Mutating a nanobody against a Mycolicibacterium epimerase

A lone arginine projects from a helix in a site otherwise rich in aspartates, serines and hydrophobic side chains. It belongs to our target, an NAD-dependent epimerase/dehydratase family protein from Mycolicibacterium sp., or possibly one domain of it. All structures and binding effects here are computed, not measured at the bench.

Target: MGDKVIVTGGAGVIGQAICRRLVGSCYRPIAADLPDALRANDFSDGHMDVVAMDVADRESVQSAVGSVVADG

Starting nanobody: EVQLVESGGGLVQPGGSLRLSCAASGSNFDFYNMAWYRQAPGKGRELVAGITIFGDTNYADSVKGRFTISRDNAKNTLYLQMNSLRPEDTAVYYCAFGYLYRRYGITLNYWGQGTLVTVSS

Predicted complex (target, then binder):
Amino acid sequence: MGDKVIVTGGAGVIGQAICRRLVGSCYRPIAADLPDALRANDFSDGHMDVVAMDVADRESVQSAVGSVVADG
Amino acid sequence: EVQLVESGGGLVQPGGSLRLSCAASGSNFDFYNMAWYRQAPGKGRELVAGITIFGDTNYADSVKGRFTISRDNAKNTLYLQMNSLRPEDTAVYYCAFGYLYRRYGITLNYWGQGTLVTVSS
Repeated sequence: MGDKVIVTGGAGVIGQAICRRLVGSCYRPIAADLPDALRANDFSDGHMDVVAMDVADRESVQSAVGSVVADG
Repeated sequence: EVQLVESGGGLVQPGGSLRLSCAASGSNFDFYNMAWYRQAPGKGRELVAGITIFGDTNYADSVKGRFTISRDNAKNTLYLQMNSLRPEDTAVYYCAFGYLYRRYGITLNYWGQGTLVTVSS
């Protein structure tokens, strides 16, 4: 069980590649992106942990990071 | 800070219907994974129904086919339509949400005050 790592832009092509690399290195990536991006990239099957987050919105970042931290 | 306000509870006869609402005060309603929980007197809090940011729903076996969870992002409101109510549905119903979606589950970090539903003759 590896450490959690939040990957911003995680639904994008580069972000998904980073997440796959992190899994291969025994980390627990959490793909962070806008809800529309998460929906468009087929995360609904649960293959990866995701958190809806808008990096341009301080409250969104604080709330999303808070949810990840609270999860243990 | 987001606040959740449940409404729509009340006294109803067995076989009746109620519709619960949960209004959220924040601007990022589209970001929320949401659920209804309930707590009967002297019992623990139990999941009733959940809905993800992807629109996927899940229900406790005890309510499947009778209750329907839905959301209206334009109104920042979560709903629970409760049909064919039974005395064992009597409980305080809580709205909750969180941002994290995990394999086959959601994490709920924020909770409303609750609204009482009483099903009795």

Numbering runs sequentially along each chain, not by an antibody scheme. Each step mutates the running best, initially the starting nanobody. Mutations arrive in groups, so explanations are inferences.

We begin with leucine in place of Phe31, histidine in place of Tyr101 and phenylalanine in place of Tyr104. Phe31 lies against the target's Leu34, Pro35 and Ala52 through Asp54, Tyr101 hydrogen-bonds to the backbone of the target's Ser44 and Val50, and Tyr104 has no lasting partner. Relative to the running best, predicted binding deteriorates sharply. No reliable pose emerges to show why.

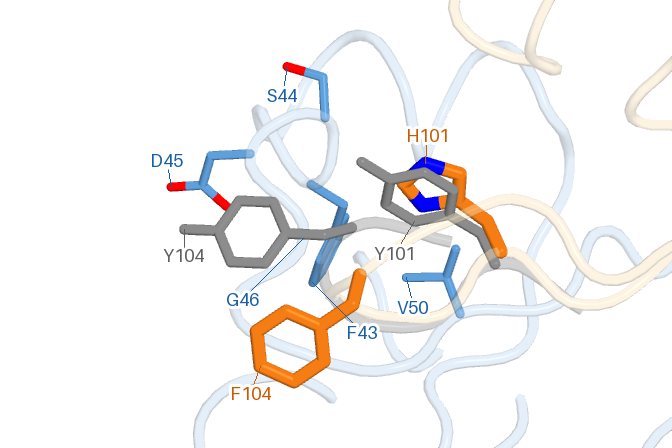
Histidine at 101 and phenylalanine at 104 near the target's Ser44 and Val50, with old side chains gray, new ones orange and target residues blue. Each close-up shows one of several predicted models, with close polar atoms joined by dashes; a bond that most other predictions lack is treated as absent in the text.

Next, leucine in place of Phe31 comes with glutamate in place of Tyr110, which grazes the target's Ser63 and Ser67. The modelled complex appears far less stable than the running best. Its pose is uncertain, but leucine may cover the patch around the target's Pro35 less well than a flat ring.

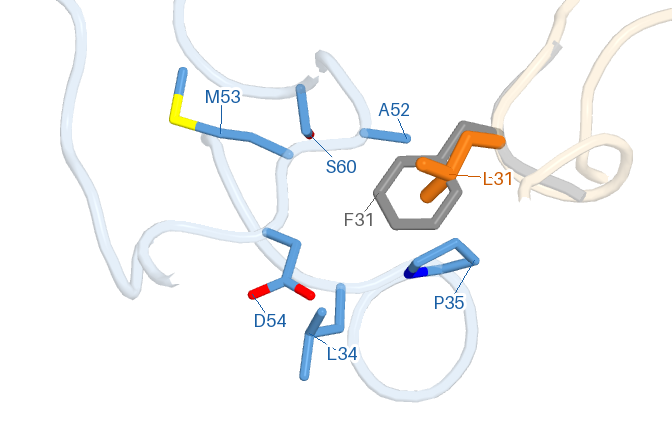
Leucine at 31 beside the target's Leu34, Pro35 and Met53.

Now take methionine in place of Asp30, alanine in place of Phe54 and tyrosine in place of Arg103. Asp30 forms a salt bridge with the target's Arg39, Phe54 nestles among its Leu38, Arg39, Phe43, Ser44 and Val50, and Arg103 makes a backbone hydrogen bond to its Asp49. Contact is predicted to weaken greatly. No pose is trustworthy, though losing both a charge pair and a well-surrounded ring is plausibly costly.

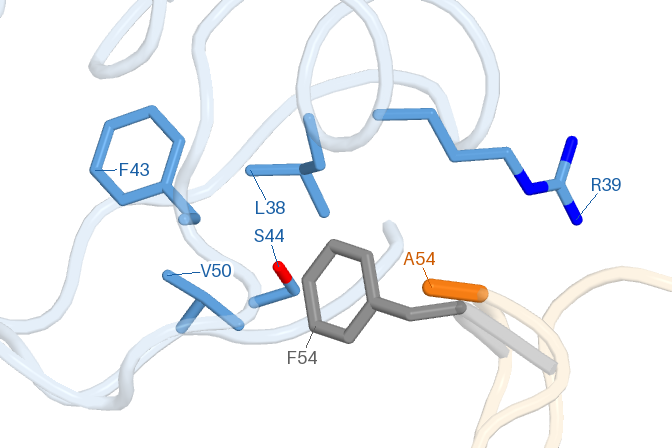
Alanine at 54, laid onto the earlier pose, facing the target's Leu38, Arg39 and Phe43.

Suppose we put tryptophan in place of Phe31, by the target's Pro35, and phenylalanine in place of Tyr101, by its Ser44. The complex is expected to form less readily. Tryptophan keeps the same neighbors, but the binder's Asp30 leaves the target's Pro35, perhaps displaced by the larger ring. Phenylalanine, lacking a hydroxyl, loses the Ser44 bond.

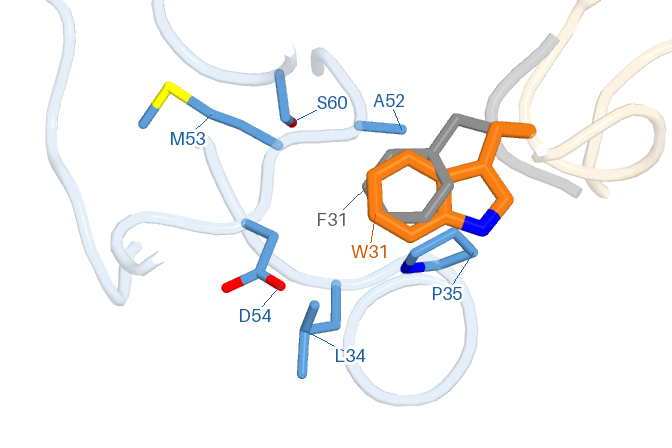
Tryptophan at 31 against the target's Pro35, Ala52 and Met53.

The next step brings lysine in place of Asn28, glutamine in place of Tyr99 and threonine in place of Asn109. Asn28 skims the target's Asp57 and Ser60, Tyr99 rests on its Ser63, Ala64 and Ser67, and Asn109 hydrogen-bonds to that Ser67. Predicted binding is essentially unchanged, and the running best stays. Lysine gains salt bridges to the target's Asp54 and Asp57, glutamine adds hydrogen bonds, and threonine keeps the Ser67 bond. New polar contacts may merely repay the cost of shedding water.

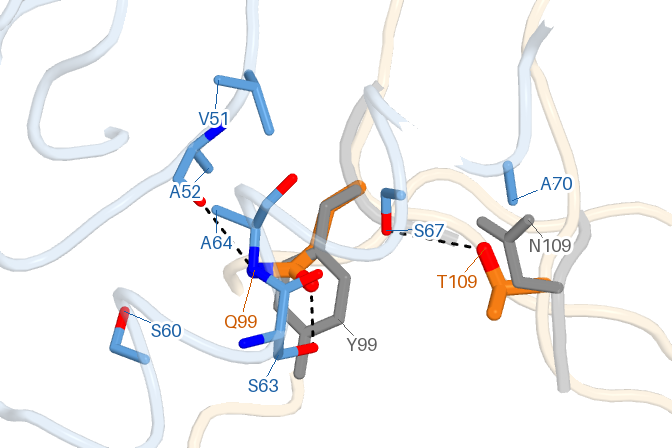
Glutamine at 99 and threonine at 109 near the target's Ser63, Ala64 and Ser67.

Leucine in place of Phe31 now accompanies leucine in place of Arg103, the partner of the target's Asp49. The computed complex appears much less stable, with no dependable pose. Leucine at 31 is common to several steep declines, making it a suspect, although it is never tested alone.

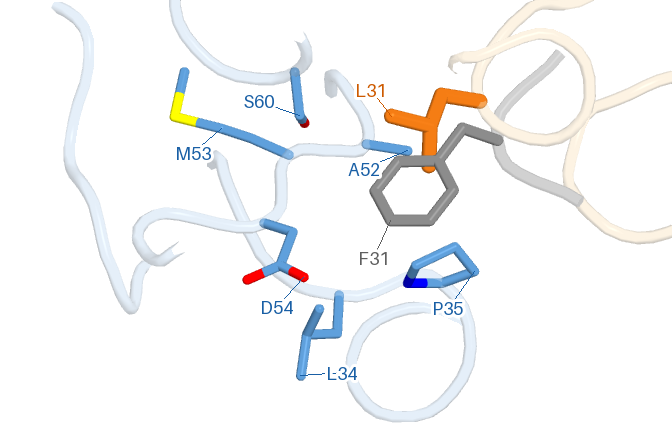
Leucine at 31 near the target's Pro35, Ala52 and Asp54.

Consider tyrosine in place of Ile53, which has a backbone hydrogen bond to the target's Arg39, and leucine in place of Asn109, bonded to its Ser67. Modelled contact weakens severely, and the binder cannot be placed reliably. Tyrosine may be too bulky here, and leucine's side chain cannot hydrogen-bond.

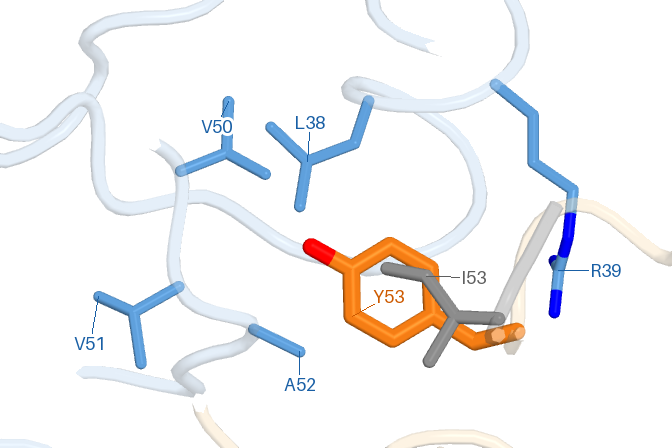
Tyrosine at 53 near the target's Leu38, Arg39 and Val50.

We next put tyrosine in place of Phe31 and valine in place of Phe54, altering the rings that meet the target's Pro35 and Phe43, respectively. The complex is predicted to form far less readily. Without a credible pose, we can only suppose that valine underfills its hollow or the added hydroxyl fits poorly.

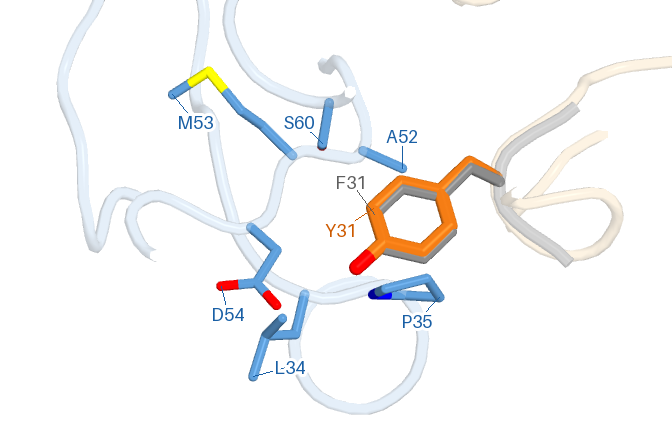
Tyrosine at 31 beside the target's Leu34, Pro35 and Met53.

Then come leucine in place of Tyr101, which touches the target's Ser44, Gly46 and Val50, and glutamine in place of Arg103, by its Asp49. Predicted binding improves, and this pair enters the running best. Leucine gives up Ser44 and Gly46 but keeps the packing and backbone bond with Val50, while glutamine retains the Asp49 bond. Position 101 evidently needs no ring, though the contacts do not explain the gain.

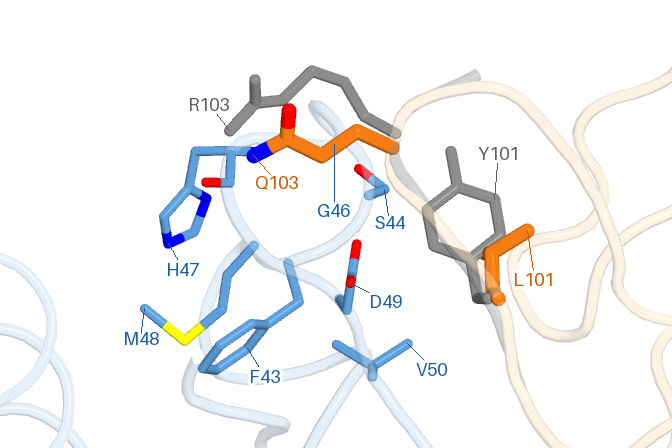
Leucine at 101 and glutamine at 103 near the target's Asp49 and Val50.

On this new background we try alanine in place of Leu100 and leucine in place of Thr107. Leu100 contacts the target's Ile30, Val68 and Asp71, and Thr107 hydrogen-bonds to that aspartate. The modelled complex appears far less stable. Alanine reaches only the target's Val51, leucine cannot bond to Asp71, and the binder's Asn109 releases the target's Ser67. Both hydrophobic filling and polar anchoring probably suffer.

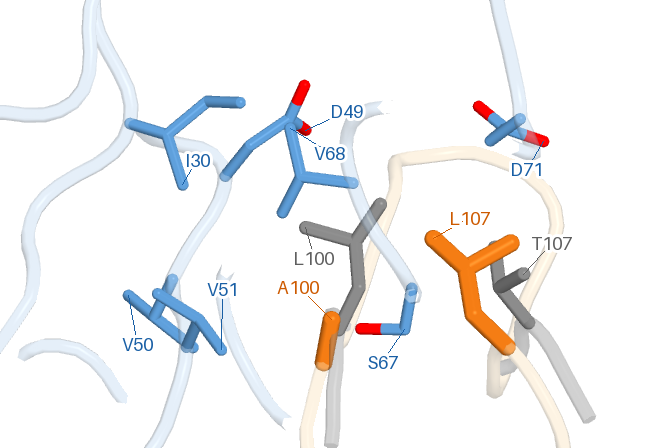
Alanine at 100 and leucine at 107 near the target's Ile30, Val51 and Asp71.

Next are glycine in place of Asp30, tyrosine in place of Phe31 and arginine in place of Gln103, whose partners include the target's Arg39, Pro35 and Asp49, respectively. Contact is expected to weaken greatly. Tyrosine loses the target's Leu34, while arginine adds its Gly46. Glycine abandons the salt bridge, and the binder's Arg71 now approaches the target's Arg39, suggesting repulsion.

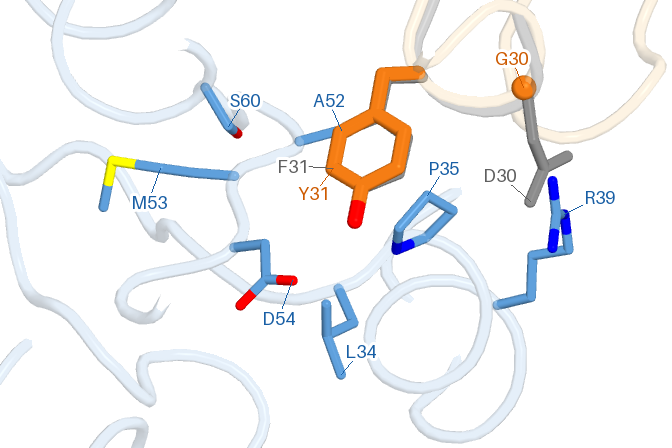
Glycine at 30 and tyrosine at 31 near the target's Leu34, Pro35 and Arg39.

Now we combine serine in place of Asp56, arginine in place of Leu101 and aspartate in place of Tyr104. Asp56 brushes the target's Ser44, Leu101 holds its Val50, and Tyr104 has no regular contact. The complex is predicted to form more readily, so all three carry forward. Arginine preserves the Val50 contacts and hydrogen-bonds to the backbone of the target's Phe43 and Met48. Its guanidinium group suits backbone carbonyls, a likely benefit, though the other mutations, which add no contacts, may contribute.

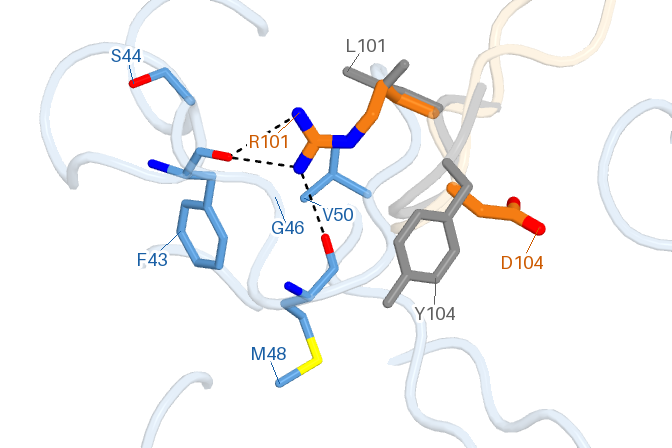
Arginine at 101 and aspartate at 104, with the target's Phe43, Met48 and Val50.

Arginine in place of Gln103, now lying against the target's His47 and Met48, is paired with aspartate in place of Asn109, by its Ser67. Predicted binding holds about level, and neither is kept. Arginine adds the target's Gly46 and aspartate maintains the Ser67 bond, but the binder's Thr107 loses its bond to the target's Asp71. Gains and losses may cancel.

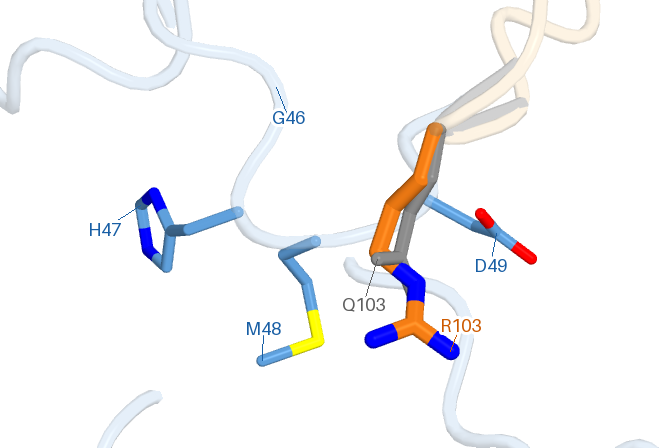
Arginine at 103 alongside the target's Gly46, His47 and Met48.

Take valine in place of Ile53, which now touches the target's Leu38, and lysine in place of Arg101, bonded to its Phe43 and Met48. The computed complex appears much less stable. Valine falls short of Leu38, and lysine makes neither of those bonds. Positive charge alone seems no substitute for arginine's reach and geometry, though valine may share the blame.

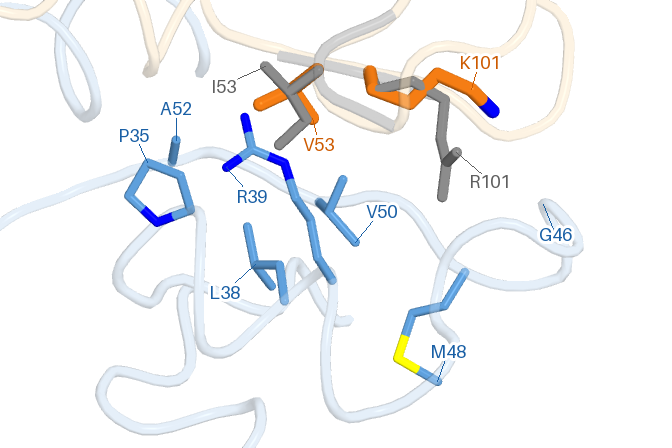
Lysine at 101 and valine at 53 near the target's Leu38, Met48 and Val50.

Here we put alanine in place of Phe31, which covers the target's Pro35 and Ala52 through Asp54, and asparagine in place of Ser56, at the fringe by its Ser44. Contact is predicted to weaken. Asparagine remains peripheral, while alanine only grazes Pro35 and Ala52, so lost packing is the likelier cause.

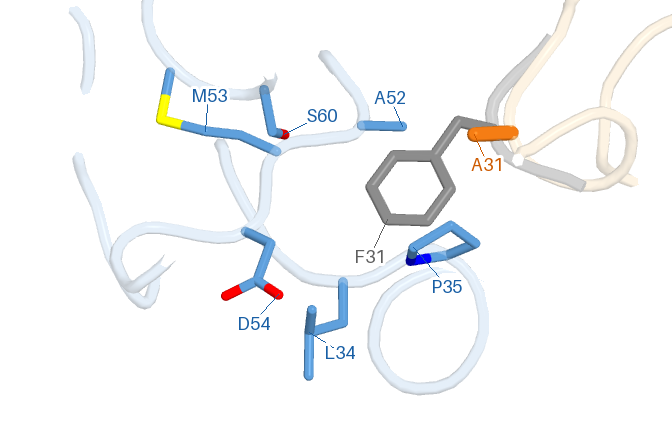
Alanine at 31 facing the target's Pro35, Ala52 and Met53.

Next come leucine in place of Tyr99, resting on the target's Ser63 and Ser67, and threonine in place of Asn109, bonded to Ser67. The modelled complex forms more readily, and both join the running best. Leucine settles against the target's Ser63 and Ala64, while threonine hardly reaches Ser67, so that bond appears dispensable. A compact nonpolar side chain may suit this helix face.

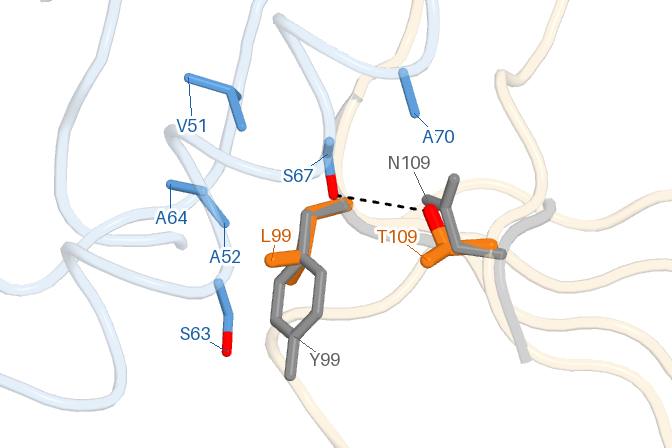
Leucine at 99 and threonine at 109 along the target's Ser63, Ala64 and Ser67.

We then try leucine in place of Phe54, methionine in place of Leu99 and phenylalanine in place of Leu100. The old residues meet the target around its Phe43, Ala64 and Ile30, respectively. Predicted binding deteriorates steeply. Leucine at 54 loses the target's Arg39 and Val50, methionine keeps the same partners, and phenylalanine gains neighbors. Those gains may reflect crowding, or simply fail to offset the missing ring at 54.

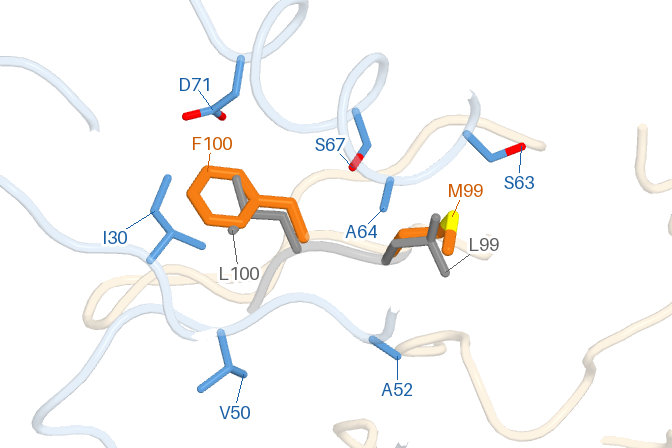
Phenylalanine at 100 and methionine at 99 near the target's Ile30, Ala64 and Asp71.

Now consider glycine in place of Asn28, tryptophan in place of Phe54 and isoleucine in place of Arg101. Asn28 lies near the target's Asp57, Phe54 against its Leu38, and Arg101 bonds to its Phe43 and Met48. The modelled complex appears far less stable. Glycine makes no lasting contact, tryptophan trades packing against Leu38 for a bond to its backbone, and isoleucine retains only the target's Val50. Lost bonds at 101 and an oversized ring could both contribute.

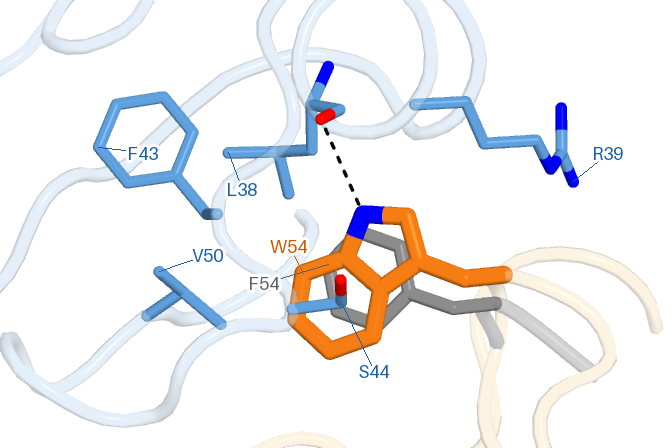
Tryptophan at 54 among the target's Leu38, Arg39 and Phe43.

The best design overall therefore carries Ser56, Leu99, Arg101, Gln103, Asp104 and Thr109. It is predicted to bind far better than the starting nanobody, with a confidently modelled interface.

Final nanobody: EVQLVESGGGLVQPGGSLRLSCAASGSNFDFYNMAWYRQAPGKGRELVAGITIFGSTNYADSVKGRFTISRDNAKNTLYLQMNSLRPEDTAVYYCAFGLLRRQDGITLTYWGQGTLVTVSS

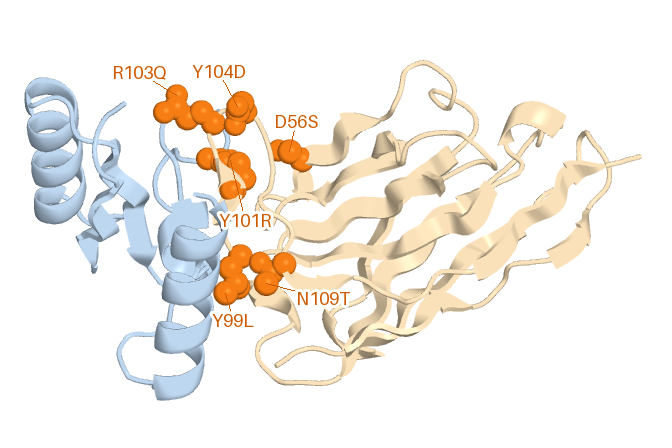
The final complex, with the target pale blue, the binder pale orange and side chains that differ from the start as orange spheres.

For this target, the predictions favor phenylalanine at binder positions 31 and 54, the first over the target's Pro35 and Met53, the second among its Leu38, Arg39 and Phe43. Every variant replacing either fares worse, though always alongside other mutations. Near the target's Arg39, they favor keeping Asp30 and Ile53.

In the binder's CDR3 loop, they favor leucines at 99 and 100 for the target's Ala64 and Ile30, and arginine at 101 to pair with its Val50 and reach the backbone of its Phe43 and Met48. Position 103 suits glutamine or arginine beside the target's Asp49, while the binder's Arg102 and Thr107 supply charge and a hydroxyl for the target's Asp71. Position 109 accepts several small polar residues. The predictions argue against resizing the two phenylalanines, making positions 103, 107 or 109 hydrophobic, and assuming that lysine can replace arginine or that more contacts mean a better design.